Mutating a minibinder against a rhodanese-like protein

The target is a rhodanese-like domain-containing protein from Verrucomicrobiales.

Target sequence: MKPIYAAILLLPLPLLADAGNPAIDYPGFVKMTVDVGQLRAERRVSESEFLRMAAEPGTVILDTRSKNKFDKLHAKGAIHLNFSDFSQDALAKLIPDRETRILIYCNNNFDGEPRLLARKSGPVALNIPTFINLHAYGYANVYELKPLLDIRTTKIPFAGSSVK

Starting binder sequence: QYSMKRYVLQHFAMLQYLQYYRRQNGSAADDIDDEFEDVQNPEDLERFIRRMGRRGVLDPDDFLNL

In silico complex, binder last:
Amino acid sequence: MKPIYAAILLLPLPLLADAGNPAIDYPGFVKMTVDVGQLRAERRVSESEFLRMAAEPGTVILDTRSKNKFDKLHAKGAIHLNFSDFSQDALAKLIPDRETRILIYCNNNFDGEPRLLARKSGPVALNIPTFINLHAYGYANVYELKPLLDIRTTKIPFAGSSVK
Amino acid sequence: QYSMKRYVLQHFAMLQYLQYYRRQNGSAADDIDDEFEDVQNPEDLERFIRRMGRRGVLDPDDFLNL
């Protein structure tokens, strides 16, 4: 239930409704998203840092894209959870330790594969809700791939049914 | 400009709805999540919403009037 409340809080609500009902906390939502945005500035990693971290025991790469696109093409070694599956229970089953270091990426990190990594508009890039929701569920050790990389020249290895 | 603010709100509302839909329908949501992954602009999103309405997945009026 708590994870659903975190997702619901991403929707904009009138400030006056918050004043009359403490169960709806728009100011708390604004603060959380600002705080996460400030933290994110320190948690964006280069391609080389991403690769180094991914090779360390205990670090996971989490892909929150659709199952079909994941199955066809994903960062090698990534584990999968649809963003639409995010819940306290689903995350706890997949990543039981909330201190686990989690690396995330999305479509907007890779150019050159428009069918399997379709570019989203910047404000709706999947890393945004993924980073925020991981934090809201208590997974604060999160790092995000920073650059837009050419998929043909990236050093990040890929796996999936579309890879030869 | 109409499209960007409305598109961002519709896109996040859809993310929230697809989470609800998956809770109700399990892996039947896989194809729907996959089709949503392909949405890149407001026109794609409107087509997606209307297509989902025709399939009975959602009420288009809940999303197109945001």

All structures and binding effects here are computed predictions, and none has been measured in an experiment.

If I had to sum up the binder mutations L15M and E37D in a word, the prediction would be "better". In the first helix, L15 rests against the target's F83, and the longer methionine reaches the target's P129 as well. In the second helix, shortening E37 to aspartate gives up the target's R65 but keeps its K69 and N107, adding a salt bridge to K69 and a backbone hydrogen bond to target K120. Either mutation could be responsible, and both enter the baseline, the best design so far.

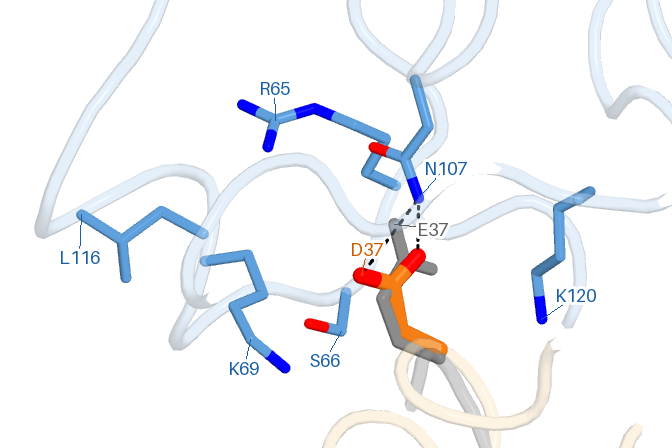
E37D near target R65, K69, N107 and K120, with the old side chain in gray, the new one in orange and target residues in blue. These views use one predicted model apiece and draw its polar contacts as dashes; some don't hold up in repeat predictions, and the text doesn't count them.

Let's talk about K5E, F12V and I32V. Together they are predicted to help binding. None of these positions holds a steady target contact in the baseline or the mutant, so contacts don't explain the gain. All three carry forward.

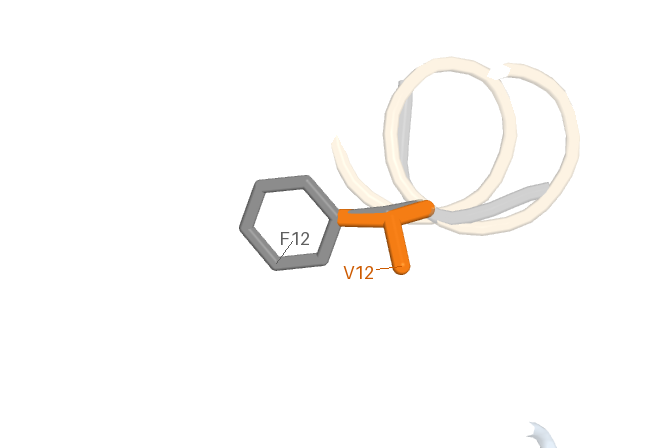
F12V, with no target residue close enough to draw.

After M4Q and D30L, the binder is predicted to bind far more loosely. Position 4 still only grazes the target, and leucine lies against target K67 as D30 did. Elsewhere, binder Q19 gains a hydrogen bond, while binder R22 loses its hold on target N82 and its hydrogen bond to target S84. Removing a negative charge beside a lysine may be costly, though neither mutation is tested alone. The baseline stays.

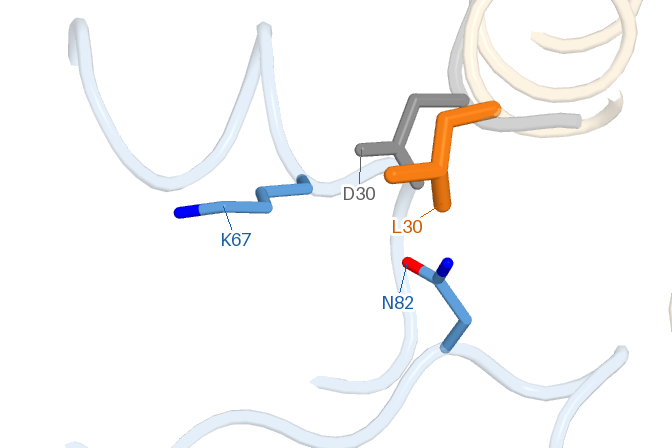
D30L beside target K67 and N82.

Once D37H is in the sequence, predicted affinity is far lower. Aspartate makes a salt bridge to target K69 and hydrogen bonds to target N107 and K120, whereas histidine only leans on target R65. A bulkier, mostly neutral ring seems a poor match for this positively charged patch, and new hydrogen bonds elsewhere don't compensate. D37 stays.

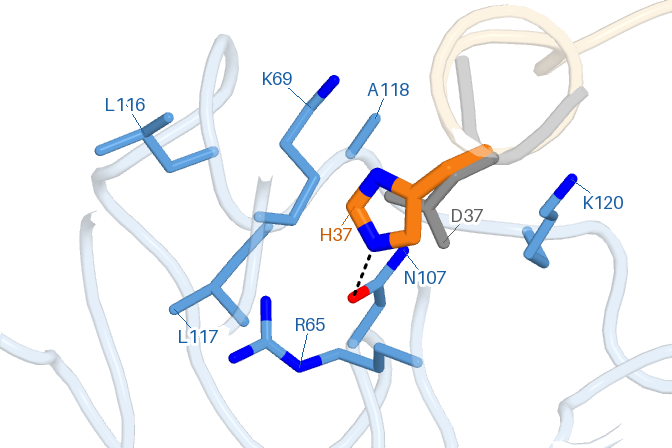
D37H among target R65, K69, N107 and K120.

The expected effect of M4E and D31E is that binding gets stronger. E4 just brushes target S121 and P123, and E31 loses the hydrogen bond that D31 made to target N68. Binder H11, however, gains one to target K120. The benefit may be indirect, since the mutated residues' own contacts don't account for it. Both join the baseline.

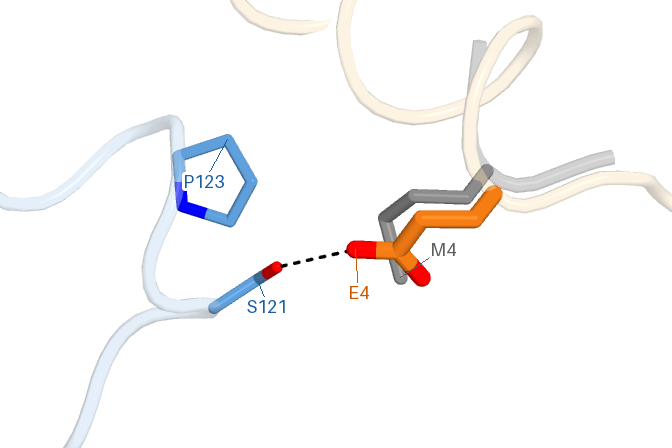
M4E near target S121 and P123.

If I had to sum up E4D and D30V, I'd say the prediction is much worse. The mutant can't be placed reliably on the target, so there are no new contacts to read. This is the second setback involving a hydrophobic replacement for D30, which hints that target K67 prefers an acidic neighbor, although E4D could contribute. Both are dropped.

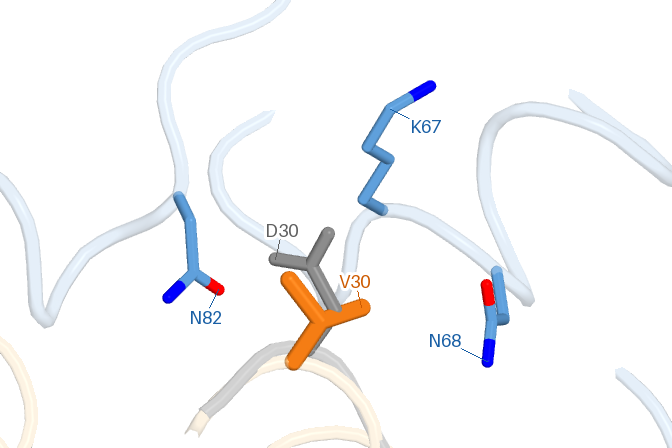
D30V with target K67, N68 and N82.

Let's talk about E4M and M15L, which restore two starting residues. They are predicted to hurt binding. Leucine keeps target F83 but no longer reaches target P129, and binder H11 loses its hydrogen bond to target K120. Position 4 stays at the fringe. This undoes two earlier contact gains without showing which matters more, and the baseline keeps E4 and M15.

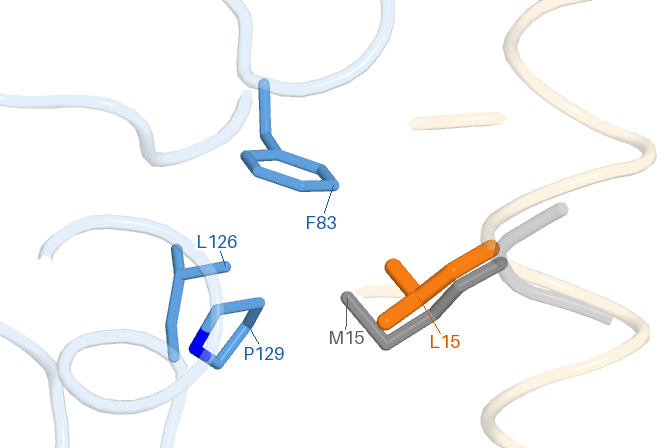
M15L beside target F83, L126 and P129.

After R23Q and F36I, the modelled binding is far looser. Glutamine loses the faint contact R23 had with target F86, while position 36 keeps its backbone hydrogen bond to target K120. Binder M15 also slips off target P129. These modest changes don't fully explain so large a drop, though a beta-branched isoleucine might unsettle the second helix. Neither mutation is kept.

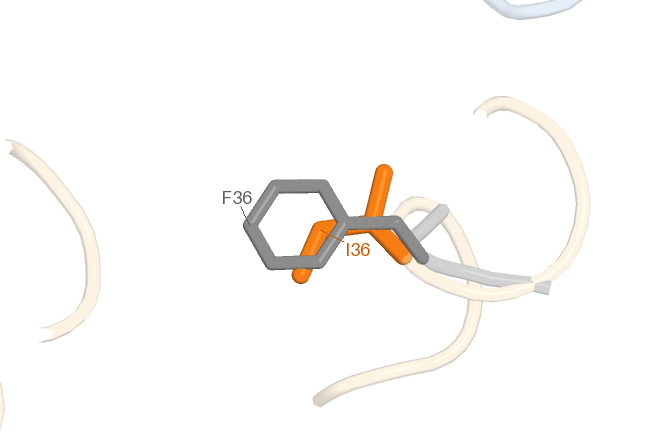
F36I, with no target residue near enough to show.

Once E4K, V8T and H11L are in the sequence, affinity is expected to be much lower. In the baseline, V8 sits against target P123 and V124, and H11 touches that same valine while hydrogen bonding to target K120. The mutant has no dependable bound structure. Reversing a charge, putting a hydroxyl on a hydrophobic patch and removing a hydrogen bonding group are all plausible causes. The baseline is unchanged.

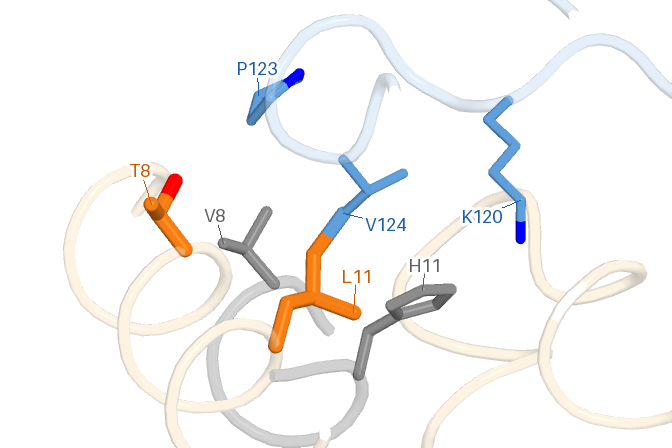
H11L and V8T near target K120, P123 and V124.

The predicted effect of V39R is that binding gets far weaker. V39, in the loop after the second helix, hydrogen bonds to target K120 through its backbone, and with arginine the binder's placement becomes uncertain. A long, positive side chain may be unwelcome near the target's R119 and K120. Valine stays.

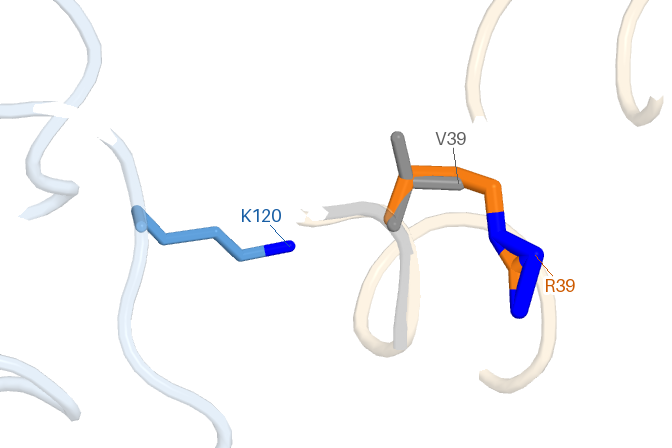
V39R beside target K120.

Summed up briefly, V8M with D37H is predicted to be far worse. The baseline's V8 contacts target P123 and V124, and its D37 hydrogen bonds to target N107, but no trustworthy complex emerges for comparison. D37H was already damaging alone, so this says little about methionine at position 8. Both are discarded.

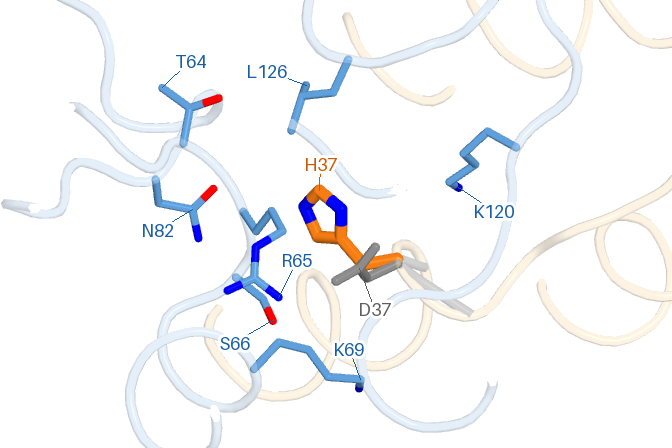
D37H with target R65, S66, K69 and K120.

Let's talk about R22A and D37W. In the prediction, they hurt binding badly. R22 spans target N82, S84 and D85, with a hydrogen bond to the serine and a salt bridge to the aspartate, while alanine merely touches the serine. Tryptophan trades the hydrogen bond to target N107 for contact with target K120 and L126, and binder M15 loses target F83. Added bulk apparently can't replace the missing polar interactions, and the baseline stands.

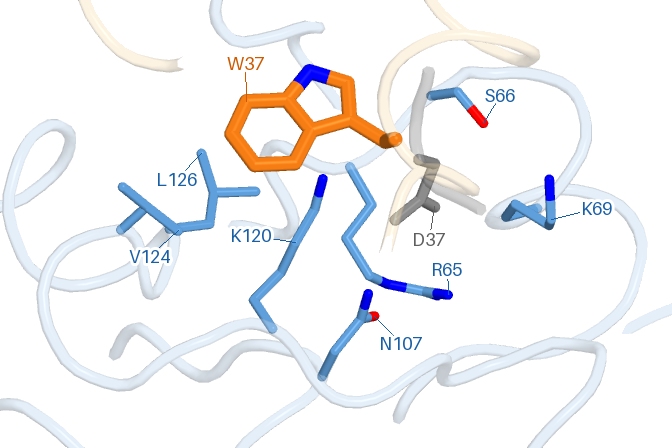
D37W among target K69, N107, K120 and L126.

After V12Y, the binder is expected to bind tighter. Valine hardly reaches target V124. Tyrosine extends from the first helix to cover the target's P123, V124 and P129, and hydrogen bonds to the backbone of that P123. An aromatic ring with a polar tip seems well suited to a hydrophobic surface with an available backbone carbonyl. This mutation comes alone, so it earns the credit and enters the baseline.

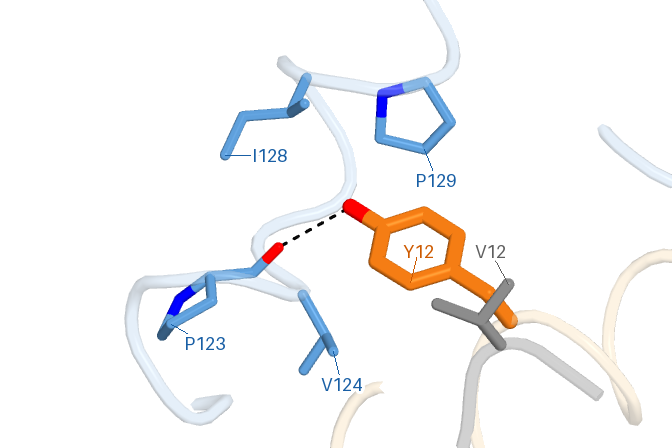
V12Y with target P123, V124, I128 and P129.

Once R22H, V39I and Q40N are in place, computed affinity is far lower. Histidine hydrogen bonds to target D85 but loses arginine's salt bridge, its hydrogen bond to target S84 and its contact with target N82. I39 keeps the backbone bond to target K120. N40 only skims target A118 and R119, losing glutamine's hydrogen bond to the latter's backbone. Shorter reach at positions 22 and 40 is a reasonable explanation, though neither is isolated. None is kept.

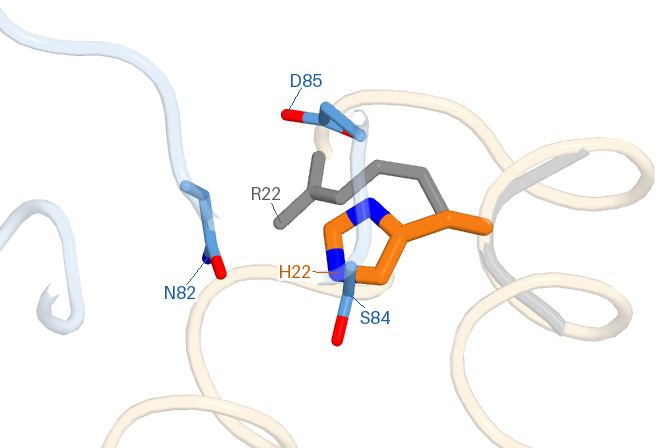
R22H near target N82, S84 and D85, with the old binder laid onto the new pose.

The expected effect of V39R, now on the baseline containing Y12, is that binding again gets much weaker. This time there is a structure to inspect. The backbone bond to target K120 survives, and binder D37 gains a salt bridge to that lysine, but binder Q40 lets go of target R119 and binder R22 of target N82. Arginine may disturb how the loop sits, and V39 remains.

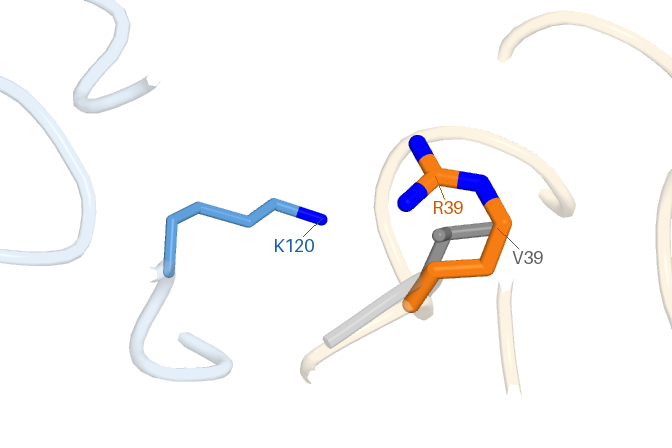
V39R next to target K120.

If I had to sum up V8W and F36Y, the predicted verdict would be "much worse". Tryptophan keeps valine's contacts with target P123 and V124 and adds a hydrogen bond to target S121, while Y36 retains the backbone bond to target K120. However, binder Y12 no longer rests on target P123, nor binder Q40 on target R119. The large ring may crowd Y12, though F36Y could share the blame. Both are left behind.

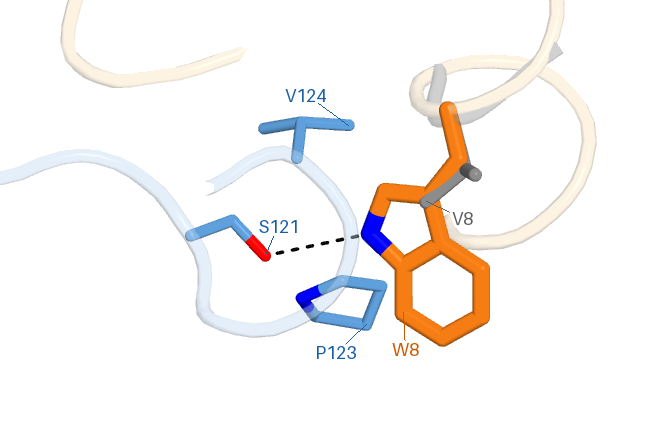
V8W beside target S121, P123 and V124.

Let's talk about H11Y, Y12M and D37E. They are predicted to hurt binding. Y11 adds a hydrogen bond to target K120, and E37 keeps aspartate's contacts while adding target R65. But M12 touches only target V124, giving up target P123 and P129, and binder Q40 loses some contact with target R119. Losing the tyrosine at position 12 plausibly outweighs the additions, and the baseline holds.

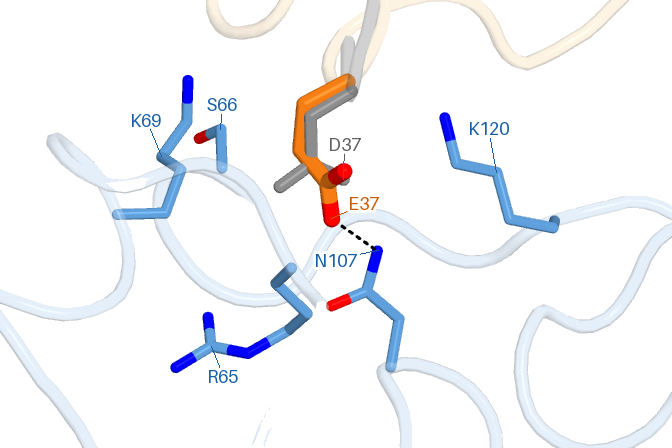
D37E among target R65, K69, N107 and K120.

The best design overall is the V12Y mutant, which is predicted to bind far better than the starting binder. Relative to that start, it carries M4E, K5E, F12Y, L15M, D31E, I32V and E37D.

Final binder sequence: QYSEERYVLQHYAMMQYLQYYRRQNGSAADEVDDEFDDVQNPEDLERFIRRMGRRGVLDPDDFLNL

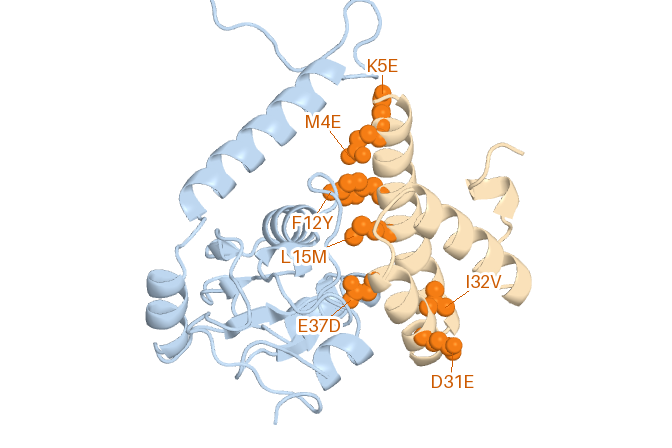
The final complex, with the target in pale blue, the binder in pale orange and side chains that differ from the start as orange spheres.

The predictions favor a first helix that covers the target's hydrophobic F83, P123, V124 and P129. The binder does this with a compact V8, H11, a flexible M15 and Y12, whose benefit is the best isolated. Farther along, Q19 meets target F83 and S84, and a long, positive R22 pairs with target D85.

On the second helix, they favor acidic side chains: D30 beside target K67, D33 at target S84, D34 and D38 paired with target K69, and a small D37 bonding to target N107. The backbones of binder F36, D37 and V39 hold target K120, and Q40 is long enough to reach the backbone of target R119.

The clearest things to avoid are histidine at binder position 37 and arginine at 39. With less certainty, because the mutations came in groups, the predictions also disfavor hydrophobic residues at 30, shorter ones at 22 and 40, and replacements for V8, Y12 or F36. Even where a residue binds through its backbone, its side chain may not be free to change.